# Pairing with an exposed strand on an AsnC/Lrp domain

An exposed β-strand poses a double chemical problem. Its backbone needs hydrogen-bond partners in the right register, while the surrounding side chains, some oily and some charged, each need a compatible neighbor. The site studied here, on the ligand binding domain-containing protein of the AsnC/Lrp transcription regulator family, had such a strand beside a helix.

Target sequence: MRSDKRGLGAASKRKFGSSLKYRSNKGRIAKELKISPTTLYNKVKKLEKSGVLKGYIPLIDTESVGYNLMAIISLRVRQEKDIEVQKAIAKFPQVGAVYEVTGDWDLILVCYFKGRDDLANFLKKELPLTNIERAMTHLVLNVVKEEKRIPV

Starting minibinder, 66 residues: MSLKEQLEEKEKEIQEAKEKGEIITKPISFKLKNGITNEFQPPKSGKNAEPFPAIALDILAELADD

Predicted starting complex, target first:
């Protein structure tokens, strides 16, 4: 899907590996839901038009592509620059998620690093370019579950 | 105290705990030159006796390196 005219150009081929699997699986998904493939297509298009379905991303084994160290980093930011800090942090490629949270910390980051040197460089050189006051790092020992799928 | 000196103290503490088979229970805290306080959280229980001290020492060494 996203079909899909946007996804068909040369730059899109590799980006849509999961789109290719999605498209090859339409019959399987329709069968599971007990509806025709045409009905599934129309329902998906309605979800896209309404904004409920915001896009598609491949499911990638991060360790297989060299991201062997995952960390959860909590940040306290300097009060006057919260929005700019959030935007800057969201641009770092190591940062997969940024949550603004309640409590003693302002942001919680889910990060994926290529190794211990990547994490060290992030903490020492990259993160300080953002106007933060304090960082707390939890090294992830094991990922028990990480999934954006919502049962519907 | 310089970042290198701070990290050398932490490395020594971690190495001593590892040699004694002790669990590291306190956060590993340090301050960068720009005033940012950083800390690593150790595991709450015995899991850190095997992988965490080695991982922490490697990260501290990378942080101390210019």
């Amino acid at each position: 899907m996203r079909s899909d005219k946007r996804g068909l150009g040369a730059a899109s081929k590799r980006k849509f590996g999961s789109s290719l699997k999605y498209r090859s699986n339409k019959g399987r998904i329709a069968k599971e839901l007990k509806i025709s493939p045409t009905t599934l297509y129309n329902k998906v298009k309605k979800l896209e038009k309404s904004g409920v379905l915001k896009g598609y991303i491949p499911l990638i084994d991060t360790e297989s592509v060299g991201y062997n160290l995952m960390a959860i980093i909590s940040l306290r930011v300097r009060q006057e620059k919260d929005i700019e800090v959030q935007k800057a942090i969201a641009k770092f490629p190591q940062v997969g998620a940024v949550y603004e949270v309640t409590g003693d910390w302002d942001l919680i980051l889910v990060c994926y690093f290529k190794g211990r040197d990547d994490l060290a460089n992030f903490l020492k050189k990259e993160l300080p370019l953002t106007n933060i006051e304090r960082a707390m790092t939890h090294l992830v020992l094991n990922v028990v579950k990480e999934e954006k799928r919502i049962p519907v | 105290m310089s970042l290198k000196e701070q990290l050398e103290e932490k490395e020594k503490e971690i190495q001593e705990a590892k040699e004694k088979g002790e669990i590291i229970t306190k956060p590993i805290s340090f301050k960068l030159k720009n005033g940012i306080t950083n800390e690593f959280q150790p595991p709450k229980s015995g899991k850190n006796a095997e992988p965490f001290p080695a991982i922490a020492l490697d990260i501290l060494a990378e942080l101390a390196d210019d």

The binder's second strand paired with target residues E133 to T137, and its second helix lay against the target helix bearing R116 to K124. Every structure and binding effect described here was computed, and none was measured in a laboratory.

## Charged and oily contacts along the strand and helix

The replacement E62->Q, in the binder's second helix, was predicted to be neutral. Glutamine still lay against target D117 and formed a hydrogen bond to its backbone, but the binder's main-chain bond to target K124 disappeared, as did the contact of binder I59 with target L139. Gains and losses may have cancelled, and the starting design remained the running best.

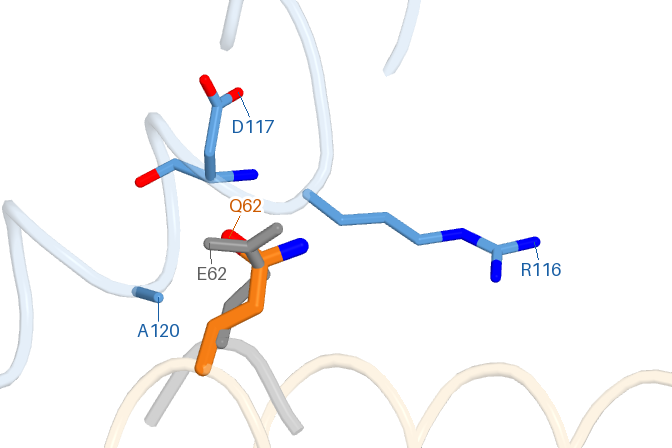
E62->Q near target R116, D117 and A120, with the old side chain gray, the new one orange and target residues blue. These views use one predicted model apiece and draw its polar contacts as dashes; the description keeps to bonds found in a majority of the models.

On the binder's pairing strand, E39->Q was predicted to leave binding about unchanged and was not kept. The salt bridge to target R134 vanished, while backbone bonds to A135 and T137 and packing against M136 survived. That charge pair therefore seemed dispensable.

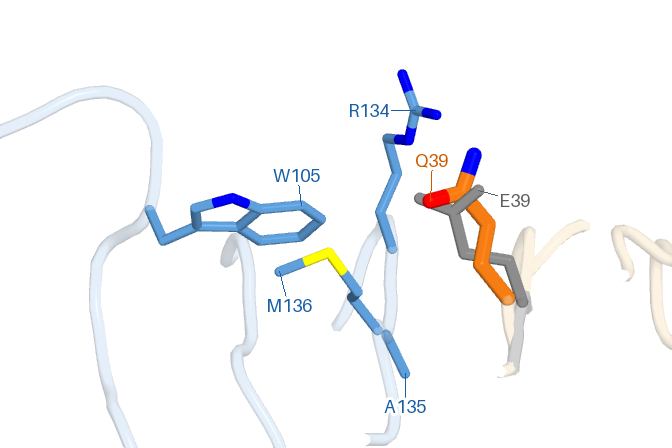
E39->Q beside target W105, R134, A135 and M136.

I36->K, on the same strand, was predicted to diminish binding. Isoleucine had nestled against target P128 and I132, whereas the lysine variant could not be placed reliably. A charged side chain probably suited this nonpolar patch poorly.

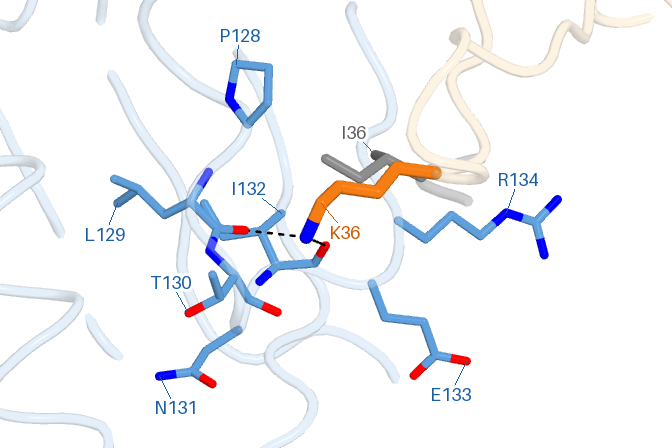
I36->K alongside the target segment from P128 to R134.

Together, L32->F in the binder's first strand and I59->L in its second helix were predicted to be deleterious. L32 had only grazed the target, while I59 had rested against target R116, L119 and L139. No dependable binding arrangement emerged, and either the added bulk or the shifted branching could have been responsible.

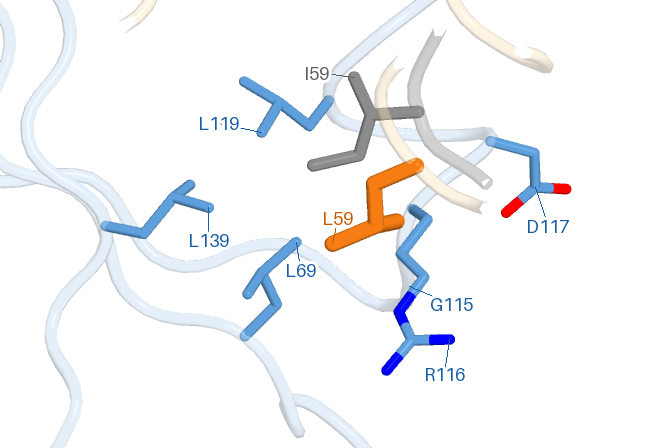
I59->L, laid onto the earlier design's pose, near target R116, L119 and L139.

## The paired strand and its surroundings

P53->A was predicted to boost binding, and this variant became the running best. Neither residue touched the target consistently, though binder N34 gained a main-chain hydrogen bond to target R78. Alanine supplies the backbone NH that proline lacks, so it may have steadied the binder's second helix.

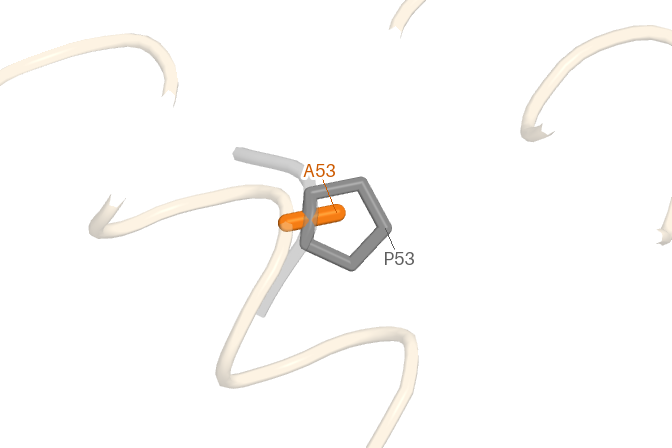
P53->A, with no target residue close enough to be drawn.

The strand replacements G35->H and F40->S were jointly predicted to diminish binding sharply. G35 had brushed target R78 and E133, and F40 had pressed against L123 and T137. The variant had no trustworthy placement; crowding by histidine and loss of the aromatic ring were both plausible causes.

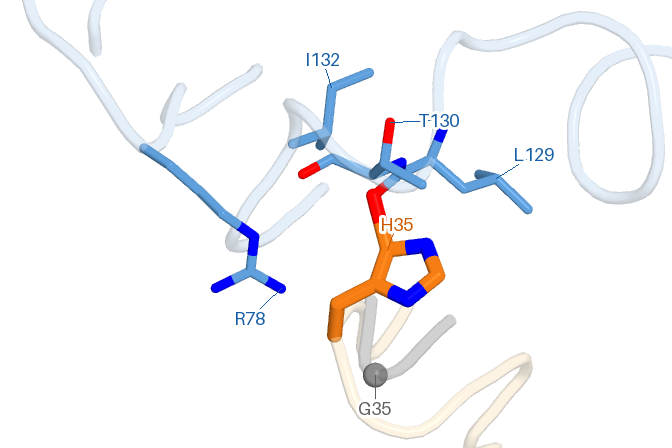
G35->H near target R78, L129, T130 and I132.

Combining F40->Y with D58->E was predicted to be strongly deleterious, and the complex could not be modelled with confidence. Tyrosine added a hydroxyl to the ring that had met target L123 and T137, while glutamate lengthened the helix side chain that had formed a salt bridge with target R116. Their effects could not be separated.

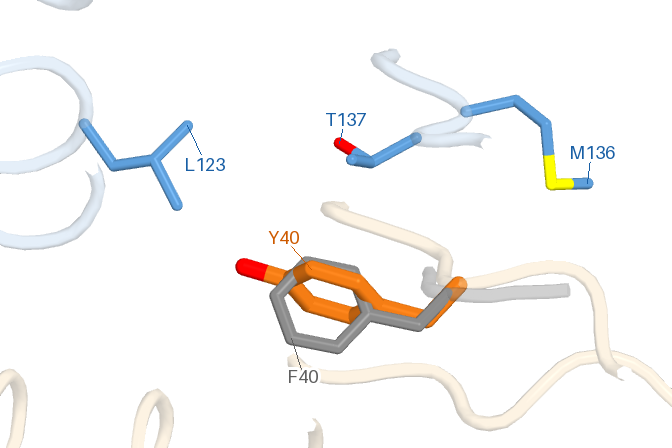
F40->Y beside target L123, M136 and T137.

For N34->Q, in the loop before the pairing strand, the prediction was neutral, so asparagine stayed. Glutamine kept the main-chain bond to target R78 but gave up both packing and hydrogen bonding with P128. Binder L32 meanwhile settled against target L123, perhaps compensating.

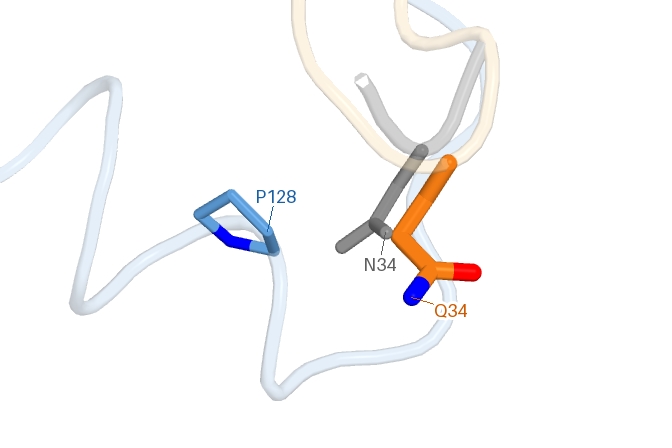
N34->Q next to target P128.

T37->I was predicted to boost binding greatly and joined P53->A in the running best. Like threonine, isoleucine made backbone bonds to target E133 and A135 and lay against R134. Elsewhere, binder P27 took over from Q41 in touching target M136, and N34 stopped packing against P128. These shifts hardly explained so large a gain, but isoleucine retains the β-branching that strands favor and may have covered the hydrocarbon stem of R134 better.

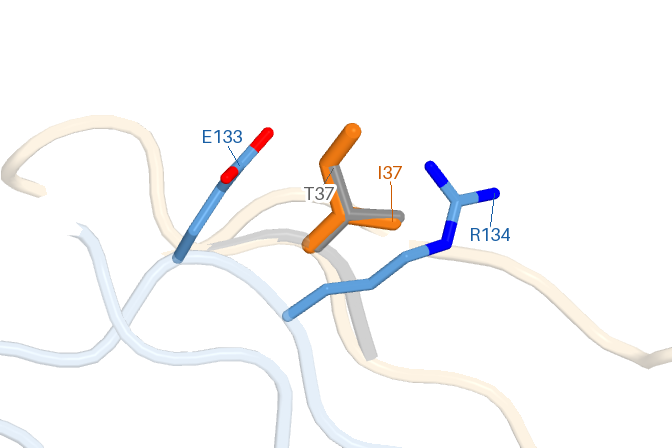
T37->I against target E133 and R134.

A large drop in binding was predicted for E39->K with N48->M, which yielded no credible complex. Lysine put a positive charge where glutamate had paired with target R134, and methionine replaced a helix residue touching target L141. Repulsion would fit the earlier tolerance of uncharged glutamine at 39, although N48->M could also have contributed.

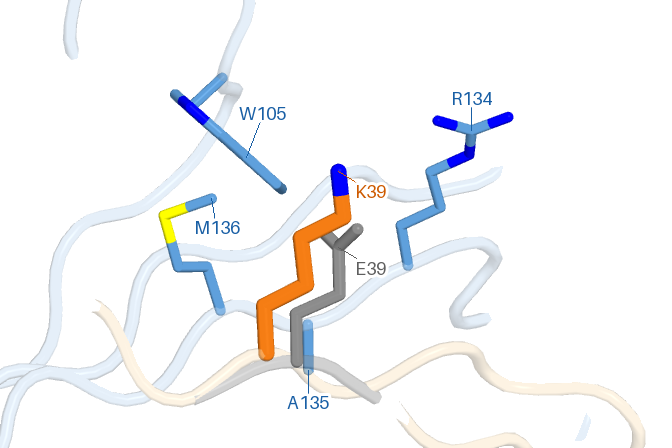
E39->K near target W105, R134, A135 and M136.

## The helical face and neighboring positions

Introduced into the current running best, E62->Q was predicted to diminish binding. Glutamine hydrogen-bonded to target D117 and touched A120, but the main-chain bond to K124 was lost. Binder I59 slid from target R116 and L139 toward A120, and binder P27 left M136. Those losses may have outweighed the new contacts.

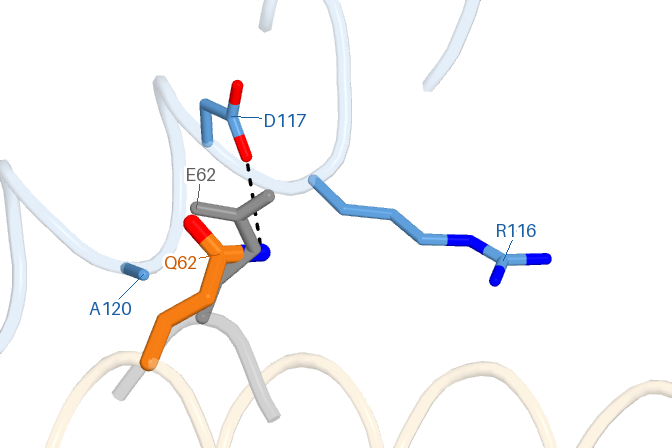
E62->Q beside target R116, D117 and A120.

The pair I36->R and I55->F was predicted to be deleterious. Arginine reached the backbone of target L123 and lay along L127, I132 and E133, but abandoned P128. In the binder's helix, phenylalanine added target L69 and L119 to the existing R116 and L139 contacts, while N48, I59 and E62 lost touch with target L141, L139 and D117, respectively. The larger side chains may have displaced their neighbors.

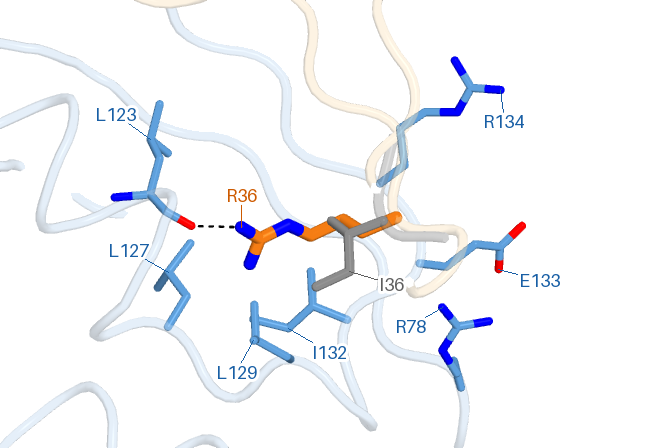
I36->R among target L123, L127, I132 and E133.

L3->Q together with E62->Q was predicted to be beneficial, and both entered the running best. Q62 again bonded to target D117 and touched A120, this time preserving the main-chain bond to K124. Binder L63 shifted onto target L123, I59 again moved toward A120, and D58 approached the like-charged target D117. Since E62->Q alone had been unfavorable on the same background, L3->Q apparently made the difference. Position 3, in the first helix, had no lasting target contact, so its effect was presumably indirect.

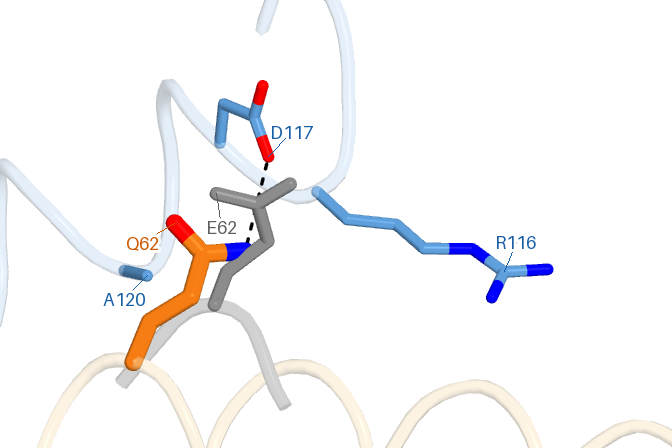
E62->Q, from the variant also carrying L3->Q, near target R116, D117 and A120.

Q62->I was predicted to be neutral, and glutamine was retained. Isoleucine preserved packing against target D117 and A120 and the main-chain bond to K124. It could not hydrogen-bond to D117, but binder D58 no longer sat near that acid, which may have balanced the loss.

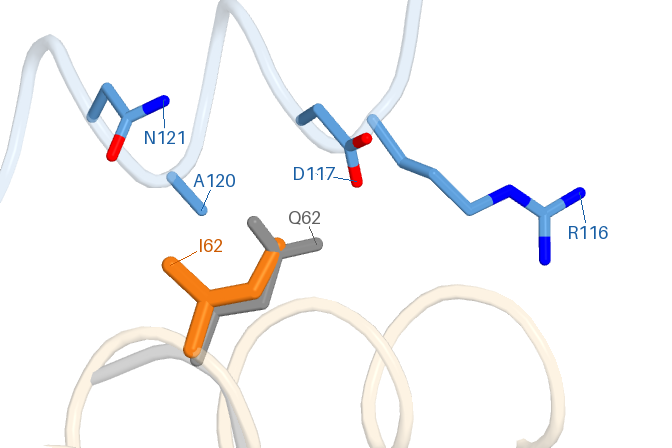
Q62->I near target R116, D117, A120 and N121.

Earlier in that helix, F52->Y was predicted to diminish binding. Both rings rested on target L139, so the contacts offered no clear explanation. The added hydroxyl may have been costly to shield from water without a partner.

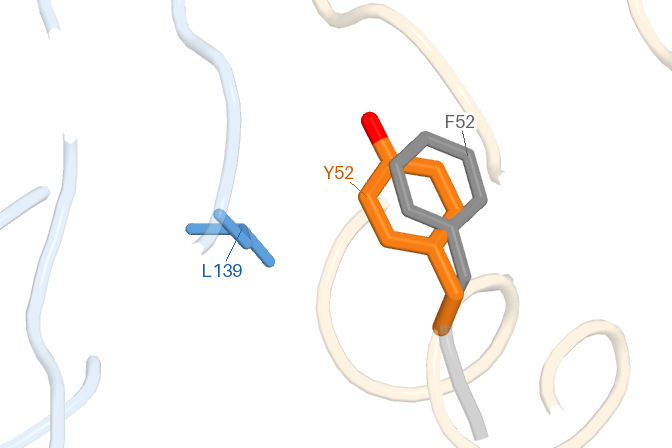
F52->Y against target L139.

## The strand near target T137 and H138

F40->G was predicted to be highly deleterious, leaving the binder without a convincing placement. It removed the ring that had met target L123 and T137 and made the strand more flexible. This single replacement showed that the prediction depended heavily on position 40, consistent with the serine and tyrosine variants.

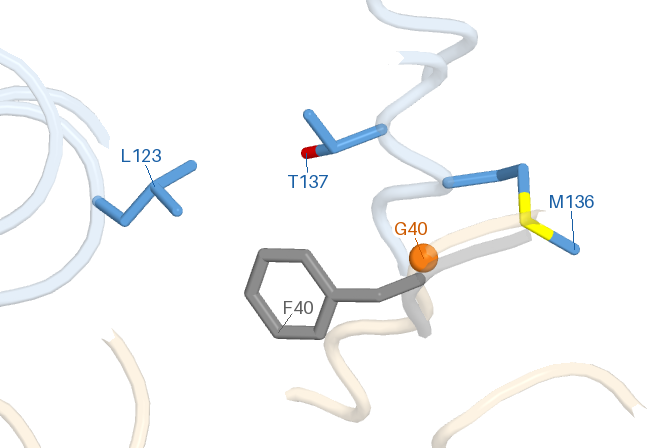
F40->G beside target L123, M136 and T137.

In the loop just beyond the strand, Q41->Y was predicted to diminish binding. Tyrosine kept the backbone bond to target T137 and the contact with H138. It also reached M136, while binder P27 lost its contact there, possibly a poor exchange.

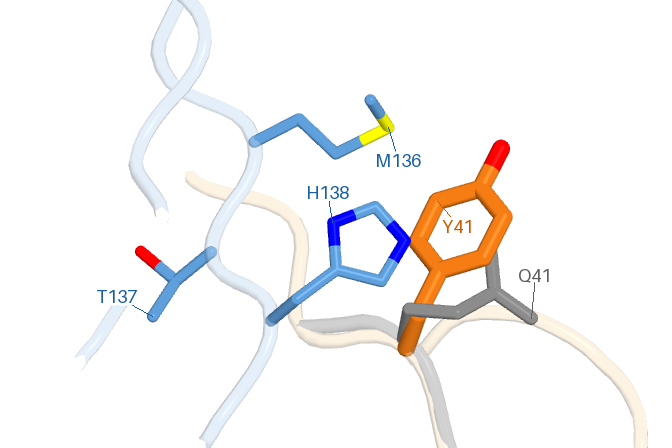
Q41->Y near target M136, T137 and H138.

Q41->H was likewise predicted to be deleterious. Histidine preserved the contacts with target T137 and H138 and again replaced binder P27 against M136. The repeated pattern suggested that a ring fitted here less well than flexible glutamine.

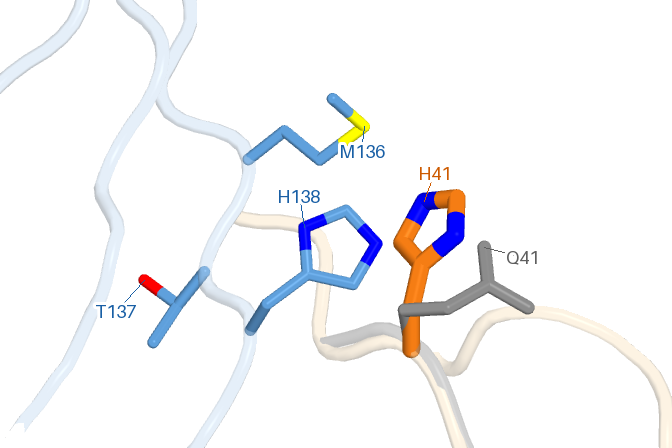
Q41->H near target M136, T137 and H138.

## The interface as a whole

The best design overall carried L3->Q, T37->I, P53->A and E62->Q. It was predicted to bind far better than the start, with a confidently modelled interface.

Final sequence: MSQKEQLEEKEKEIQEAKEKGEIITKPISFKLKNGIINEFQPPKSGKNAEPFAAIALDILAQLADD

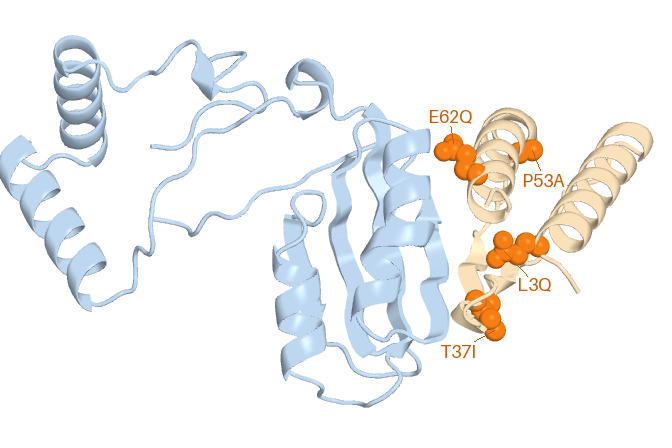
The whole final complex, with the target pale blue, the binder pale orange and side chains that differ from the start as orange spheres.

The predictions favored a binder strand paired through its backbone with target E133, A135 and T137, and lined with hydrophobic side chains: isoleucine at 36 for P128 and I132, isoleucine at 37 for R134, and phenylalanine at 40 for L123 and T137. Position 39 accepted glutamate or glutamine, and 41 favored glutamine.

Along the binder's helix, the favored design set F52, I55, I59 and L63 against target L139, R116, L119 and L123, with D58 pairing with R116. Alanine outperformed proline at 53. Glutamine and isoleucine did about equally well at 62, but glutamine improved on glutamate only in the company of Q3.

The predictions argued against lysine at 36, glycine at 40, tyrosine at 52, and tyrosine or histidine at 41. Arginine at 36, lysine at 39, and serine or tyrosine at 40 were also suspect, though tested only in combinations. Overall, they favored an intact strand pairing flanked by close-fitting nonpolar side chains, and extra contacts alone did not ensure a better design.